How does a small protein grip a helical surface where hydrophobic side chains lie among charged ones? It has to cover the nonpolar patches without stranding charges away from water. That is the problem posed by this target, a tetratricopeptide repeat domain protein from Verrucomicrobiota. All structures here are computed, and all outcomes come from a model's scoring of the interface, not from measurement.

Target sequence: MLSDREKILFKKSLTYANGYRELAMFDDALAELDNLDDAYKAQKELHQMRLAILMEAKRWKEALPFANILASSDSSDPGNFVNLAYVTRRASGIEGAQIILENAANRFPDEAIIQYNLGCYATCNNELDTAKKHLLAAFKLDQNYLEMALKDEDVAPLQSWLSSIPKSQ

Starting 66-residue minibinder: MKNKFKKKLTEEEFELYAKFKAEIMSGIGFLSDEDPPSEEFIEAKEVILKHFTEEEKREFFEEIKQ

In silico complex, binder last:
């Protein structure tokens, strides 16, 4: 458990790392976090900041361990599995990402983003009937995904079908 | 001591730079997950990204951390 002084120093280091990240100075951002004492290294917020930096830097293979740590240690947050799948797709390929989100969909059936990304993976795999099923589920959960899908290169093969879907309002 | 970035920027751009510096130093807008960045903060960031080299960005942070 961190003391009040340790919490202040930790917050200051996160503040500086975030400032570096905002200016796209990703190595300096990571170095700021690497200077923290071992007492801070298990903090969830540290892993979250590292992951954010590495994802924005598009350093996918380096991001993967931190995405895994967050998904395993905070498994009640569907966002951690979404991030893990996002990183896995870019580090290793769609097959791994698809497995991750298929498993997560069972636990989090009301997360539109999980269904949407499964639709994207199925489209990329040319499984278009499966893709439509997932995309319709995503649109039912959150209609804003329809407008996103109309602009998304991952689902470009379904453009005519997407354009035929009536907007509810 | 004269701020070397002042010669590089218009008066309006320098005011945005000063606001960006103040917000980073305070942590306001970075650590609040309930408050989005202000439009002025976003504009200030764009000024720095447009005009500053990597070395100048590092010098900016060295000043902040002192």
């Amino acid at each position: 458990m961190l003391s009040d002084r340790e919490k202040i120093l930790f917050k200051k280091s996160l503040t500086y790392a975030n400032g570096y990240r905002e200016l796209a100075m990703f190595d300096d951002a990571l170095a700021e976090l690497d200077n923290l004492d071992d007492a801070y290294k298990a903090q969830k917020e540290l892993h979250q900041m590292r992951l954010a930096i590495l994802m924005e830097a598009k350093r996918w293979k380096e991001a993967l361990p931190f995405a895994n740590i967050l998904a395993s240690s905070d498994s009640s947050d569907p966002g951690n599995f979404v991030n893990l799948a996002y990183v896995t797709r870019r580090a290793s390929g769609i097959e791994g990402a698809q497995i991750i989100l298929e498993n997560a969909a069972n636990r989090f059936p009301d997360e539109a983003i999980i269904q949407y990304n499964l639709g994207c993976y199925a489209t990329c795999n040319n499984e278009l009937d499966t893709a439509k099923k997932h995309l319709l589920a995503a649109f039912k959960l959150d209609q804003n995904y329809l407008e996103m899908a109309l602009k998304d290169e991952d689902v470009a093969p379904l453009q005519s079908w997407l354009s035929s879907i009536p907007k509810s309002q | 001591m004269k701020n070397k970035f002042k010669k590089k920027l218009t008066e309006e751009e320098f005011e945005l730079y000063a606001k960006f510096k103040a917000e980073i130093m305070s942590g306001i807008g970075f650590l609040s997950d309930e408050d989005p960045p202000s439009e002025e903060f976003i504009e200030a960031k764009e000024v720095i990204l447009k005009h500053f080299t990597e070395e100048e960005k590092r010098e900016f942070f060295e000043e902040i951390k002192q």

Each candidate is compared with the parent sequence, the best design so far. Residues belong to the binder unless marked as the target's.

## Candidate 1

Problem: Ile24 touches target Gly19, and Phe61 covers target Gly19, Tyr20, Leu23 and Met25. What follows from swapping Ile24 to Leu and Phe61 to Met?

Solution: The modelled interface improves greatly, and this becomes the parent sequence. Leu24 still meets target Gly19, while Met61 trades target Met25 for Tyr16. Flexible methionine may fit this helix better than a rigid ring, though either swap could contribute.

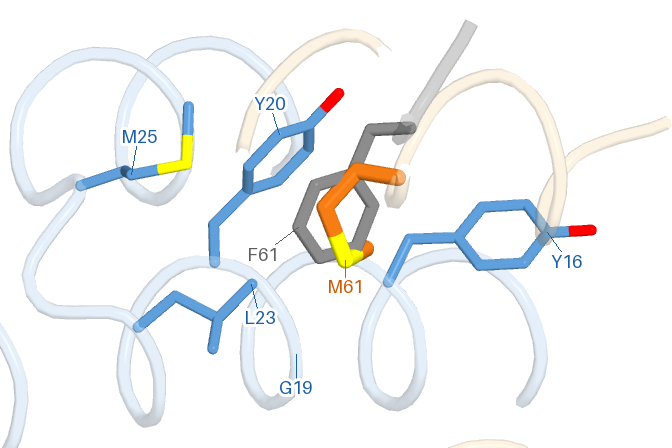
Phe61 to Met, with the old side chain gray, the new one orange, and target Tyr16, Gly19, Tyr20, Leu23 and Met25 blue. Each close-up shows one of several predicted models, with close polar atoms joined by dashes; only those that persist from model to model count as bonds in the text.

## Candidate 2

Problem: Leu24 rests on target Gly19, and Glu43 has no lasting target contact. What about Leu24 to Ile with Glu43 to Lys?

Solution: Predicted affinity is essentially unchanged, so the parent sequence stays. Ile24 keeps the contact and Lys43 makes none. Position 24 seems to accept either isomer, which points to Met61 for the earlier gain.

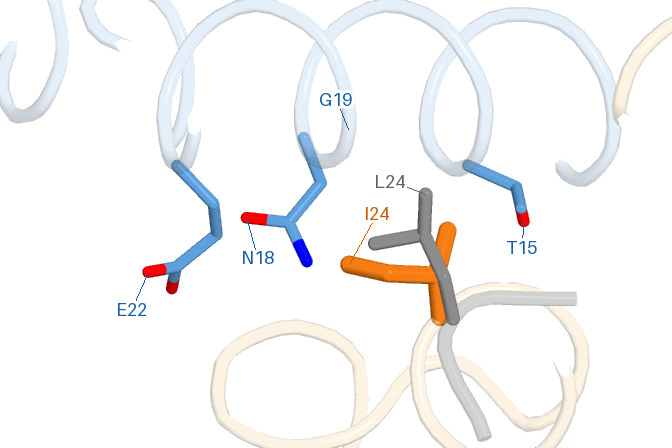
Leu24 to Ile beside target Thr15, Asn18, Gly19 and Glu22.

## Candidate 3

Problem: Phe20 lies against target Leu23, and Leu24 against target Gly19. How do Phe20 to Ile and Leu24 to Asn fare?

Solution: The candidate is inferior by the score and is dropped. Ile20 loses touch with the target, and Asn24 only grazes target Thr15. Reduced hydrophobic cover is the likely cost.

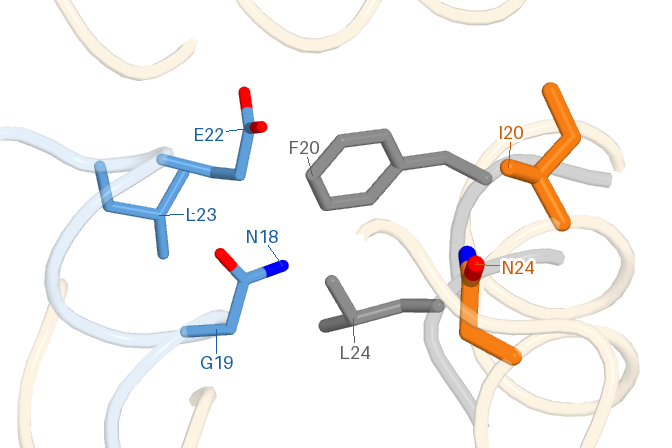
Phe20 to Ile and Leu24 to Asn near target Gly19 and Leu23.

## Candidate 4

Problem: In the binder's loop, Leu31 touches target Met49, while Ser32 has no steady partner. What do Leu31 to Pro and Ser32 to Phe do?

Solution: Predicted affinity is higher, and both swaps are kept. Pro31 nestles against target Arg21, Met49 and Ala52, and Phe32 against target Glu45, Gln48 and Met49. The loop's backbone gains hydrogen bonds to target Lys11 and Asn18. Proline may steady the loop while phenylalanine buries more surface.

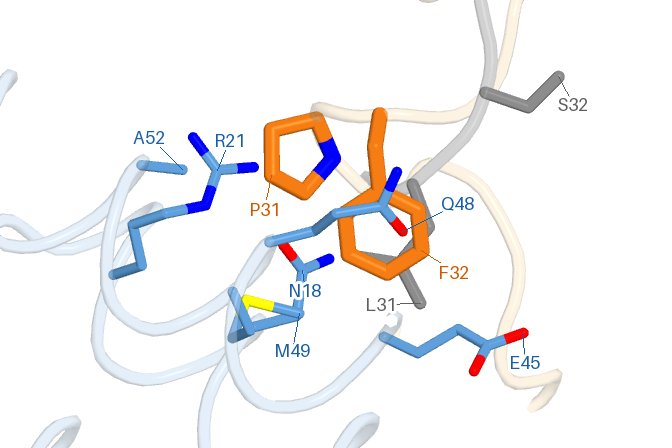
Leu31 to Pro and Ser32 to Phe near target Arg21, Gln48 and Met49, with the old binder overlaid on the new pose.

## Candidate 5

Problem: Lys57 touches target Leu23 and Met25, hydrogen-bonding to the former's backbone. Lys65 contacts target Tyr16 and Tyr20 and forms a salt bridge with target Glu32. What comes of Lys57 to Tyr and Lys65 to Trp?

Solution: A large predicted loss rules the pair out. Tyr57 bonds to the backbone of target Gly19 instead, and Trp65 lies on target Lys12, Thr15 and Tyr16. The new packing probably cannot repay the lost salt bridge.

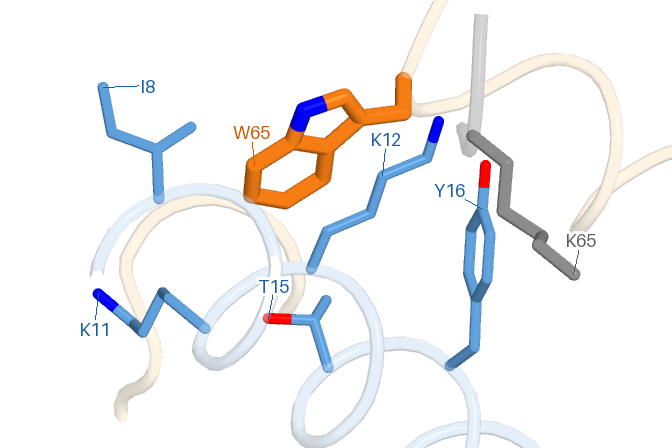
Lys65 to Trp near target Lys12, Thr15 and Tyr16, with the old binder overlaid on the new pose.

## Candidate 6

Problem: Leu49 touches target Leu23, and Met61 spans target Tyr16, Gly19, Tyr20 and Leu23. How does Leu49 to Ile with Met61 to Lys compare?

Solution: The modelled interface deteriorates sharply, and neither swap is kept. Ile49 holds its contact, but Lys61 leaves target Tyr16, Gly19 and Leu23 and pairs with target Asp28. A salt bridge seems a poor exchange for that hydrophobic packing.

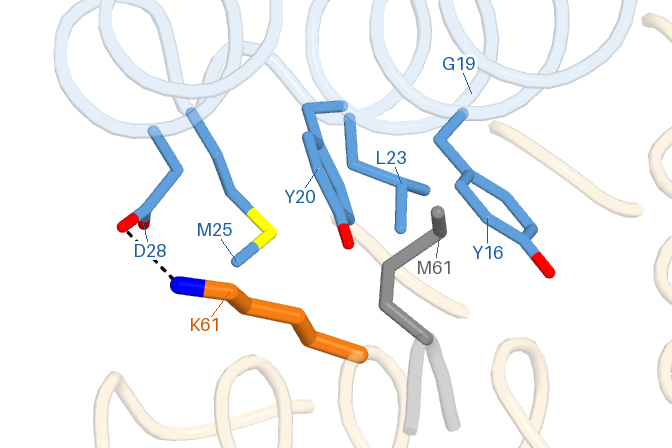
Met61 to Lys among target Tyr16, Tyr20, Leu23 and Asp28.

## Candidate 7

Problem: Leu24 meets target Gly19, and Lys57 meets target Leu23 and Met25. What happens with Leu24 to Ile and Lys57 to Asp?

Solution: Predicted affinity is far lower, so the parent sequence stands. The model cannot place this binder reliably, leaving no contacts to interpret. Since Ile24 is tolerated earlier, suspicion falls on Asp57, perhaps repelled by acidic target residues such as Asp28.

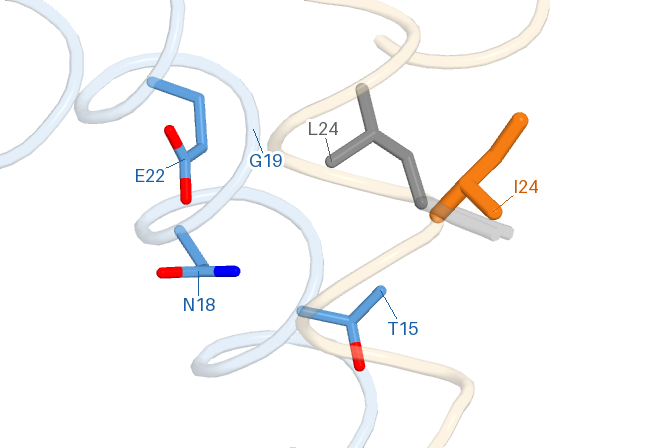
Leu24 to Ile near target Gly19 and Glu22, with the candidate overlaid on the earlier pose.

## Candidate 8

Problem: Ile48 leans on target Leu23, while Glu56 makes no steady target contact. What is the effect of Ile48 to Val and Glu56 to Asp?

Solution: This candidate is superior by the score and becomes the parent sequence. Val48 merely brushes target Leu23, Asp56 stays unengaged, and Leu24 gains contact with target Glu22. The helices may settle together better, but the contacts offer no clear explanation.

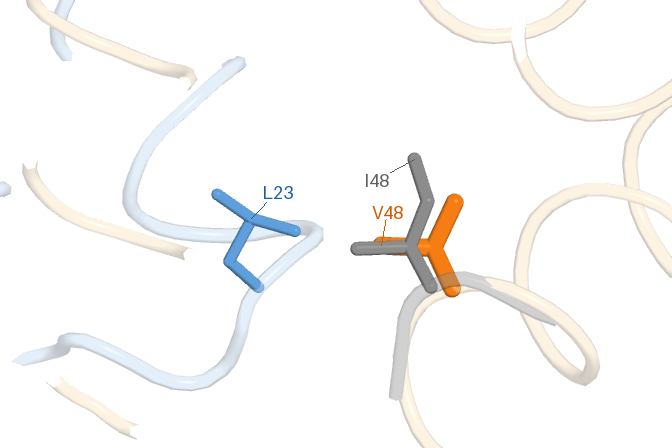
Ile48 to Val beside target Leu23.

## Candidate 9

Problem: Met25 grazes target Thr15, and Phe32 covers target Glu45, Gln48 and Met49. Where do Met25 to His and Phe32 to Leu lead?

Solution: The predicted loss is large, and both are discarded. His25 still grazes target Thr15, but Leu32 misses target Met49, and Phe30 leaves target Lys11 and Thr15. The loop may need a broad ring at position 32 to stay seated.

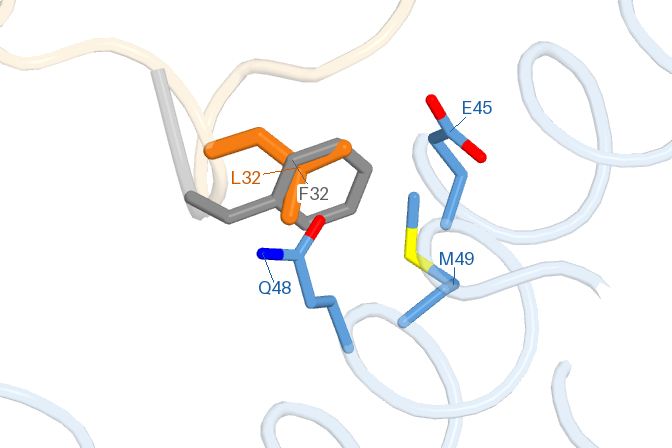
Phe32 to Leu against target Glu45, Gln48 and Met49.

## Candidate 10

Problem: Lys57 and Phe60 both touch target Leu23, and the lysine also reaches target Met25. What about Lys57 to Asn with Phe60 to Met?

Solution: The score is about level, and the parent sequence remains. Both new residues touch target Leu23, though Asn57 lacks the backbone hydrogen bond. That bond and the positive charge appear dispensable.

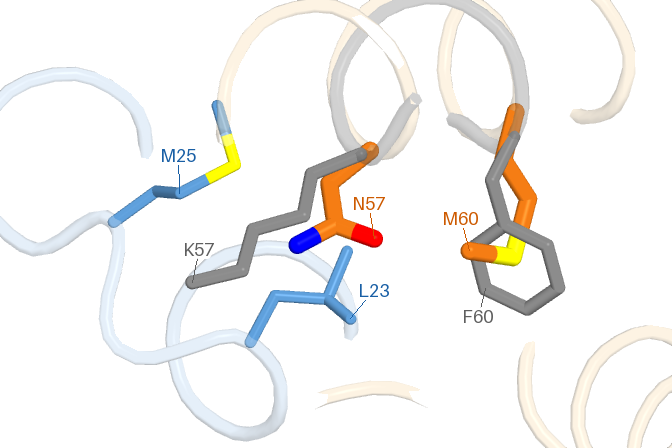
Lys57 to Asn and Phe60 to Met beside target Leu23 and Met25.

## Candidate 11

Problem: Phe32 sits on target Glu45, Gln48 and Met49, and Leu49 on target Leu23. How do Phe32 to Tyr and Leu49 to Phe perform?

Solution: Predicted affinity hardly moves, and neither is adopted. Both positions keep their partners, consistent with either aromatic ring serving at position 32.

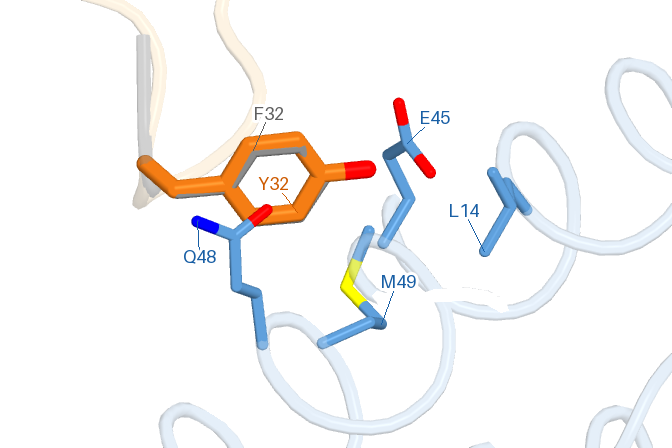
Phe32 to Tyr near target Leu14, Glu45, Gln48 and Met49.

## Candidate 12

Problem: Pro31 contacts target Arg21, Met49 and Ala52, and Phe41 contacts target Glu22. What results from Pro31 to Trp and Phe41 to Tyr?

Solution: Far inferior by the score, this candidate is set aside. Tyr41 adds a hydrogen bond to target Glu22, but Trp31 finds no stable contact. Tryptophan is probably too bulky for proline's niche.

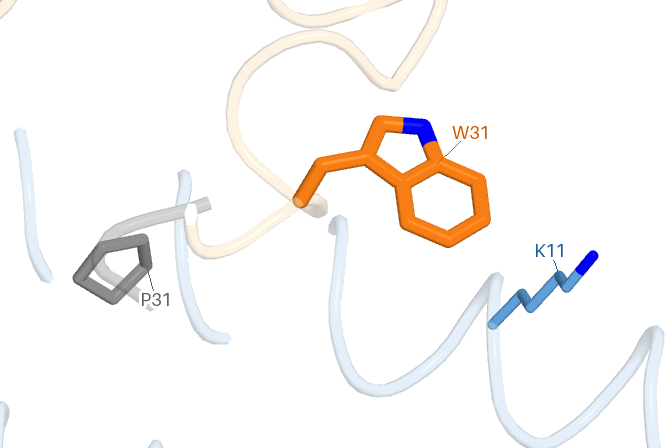
Pro31 to Trp with target Lys11, the old binder overlaid on the new pose.

## Candidate 13

Problem: Met25 brushes target Thr15, and Ile64 touches target Tyr16. What do Met25 to His and Ile64 to Trp bring?

Solution: The modelled interface deteriorates, so the parent sequence holds. His25 makes no steady contact, while Trp64 spreads over target Thr15, Tyr16 and Gly19. Met61 loses target Tyr16, suggesting that the large ring crowds it.

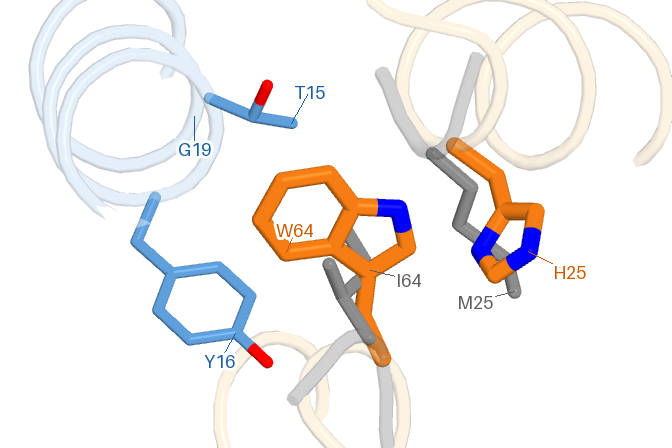
Ile64 to Trp and Met25 to His near target Thr15, Tyr16 and Gly19.

## Candidate 14

Problem: Met25 skims target Thr15, and Lys65 engages target Tyr16, Tyr20 and Glu32. How does Met25 to Val with Lys65 to Arg compare?

Solution: There is no clear predicted gain or loss, and neither is retained. Val25 remains peripheral. Arg65 loses the hydrogen bond to target Tyr20 but keeps the salt bridge to target Glu32, so charge seems the more important feature.

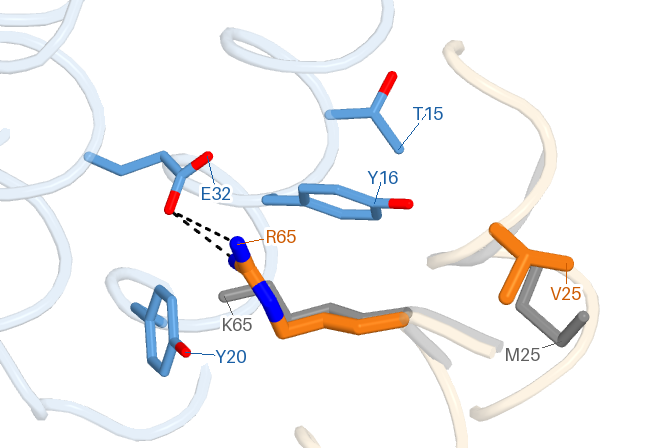
Lys65 to Arg and Met25 to Val near target Thr15, Tyr16, Tyr20 and Glu32.

## Candidate 15

Problem: Met61 covers target Tyr16, Gly19, Tyr20 and Leu23, while Lys65 pairs with target Glu32. What follows from Met61 to Trp and Lys65 to Asn?

Solution: Predicted affinity is much lower, and the pair is dropped. Trp61 keeps the same partners, but Leu24 loses target Gly19 and Ile64 loses target Tyr16. Asn65 forms no salt bridge. Crowding, lost charge or both may be responsible.

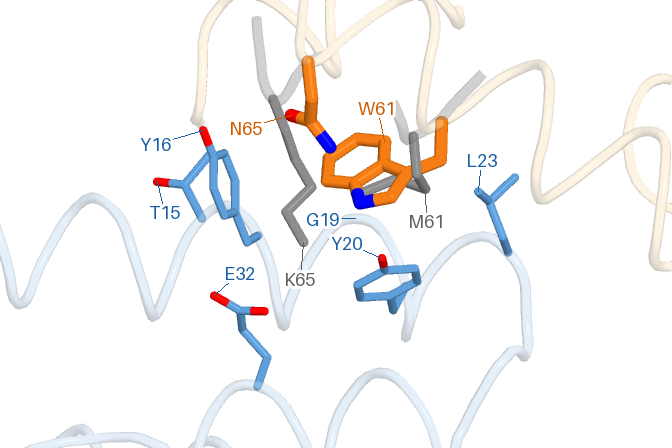
Met61 to Trp and Lys65 to Asn near target Tyr16, Gly19, Leu23 and Glu32.

## Candidate 16

Problem: Phe20 touches target Leu23, and Lys65 meets target Tyr16, Tyr20 and Glu32. What happens with Phe20 to Gln and Lys65 to Ile?

Solution: The modelled interface deteriorates greatly, and neither is kept. Gln20 only skims target Glu22 and Leu23. Ile65 touches both target tyrosines but cannot pair with target Glu32. Losing the ring and losing the charge are both plausible causes.

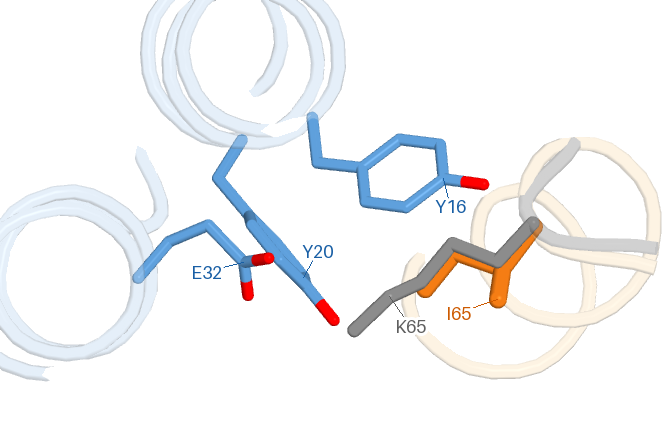
Lys65 to Ile beside target Tyr16, Tyr20 and Glu32.

## What this target wants

Candidate 8 is the best overall, far superior to the start by the score and with a confidently predicted interface. It carries Ile24 to Leu, Leu31 to Pro, Ser32 to Phe, Ile48 to Val, Glu56 to Asp and Phe61 to Met.

Final sequence: MKNKFKKKLTEEEFELYAKFKAELMSGIGFPFDEDPPSEEFIEAKEVVLKHFTEEDKREFMEEIKQ

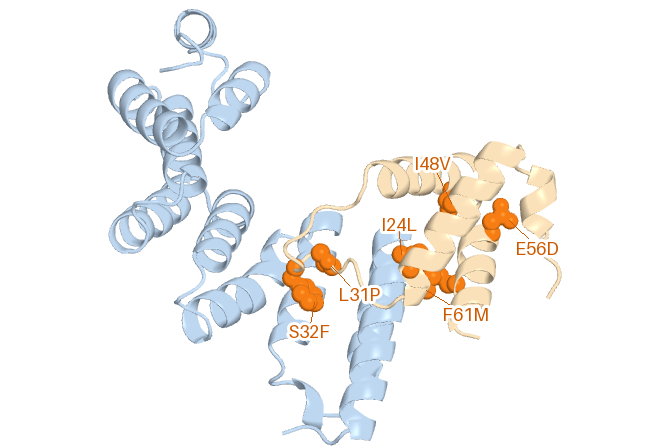
The final complex, with the target pale blue, the binder pale orange and side chains that differ from the start as orange spheres.

Because the swaps come in pairs, preferences at single positions are inferences. The predictions favor hydrophobic cover over target Gly19 and Leu23, with methionine at binder position 61, phenylalanine at 20, and leucine or isoleucine at 24. In the loop, they favor compact proline at 31 and phenylalanine or tyrosine at 32, both against target Met49. At 65, they favor lysine or arginine paired with target Glu32.

They disfavor tryptophan at 31, 61, 64 or 65, polar replacements at 20, 24 or 61, an acidic residue at 57, and an uncharged one at 65.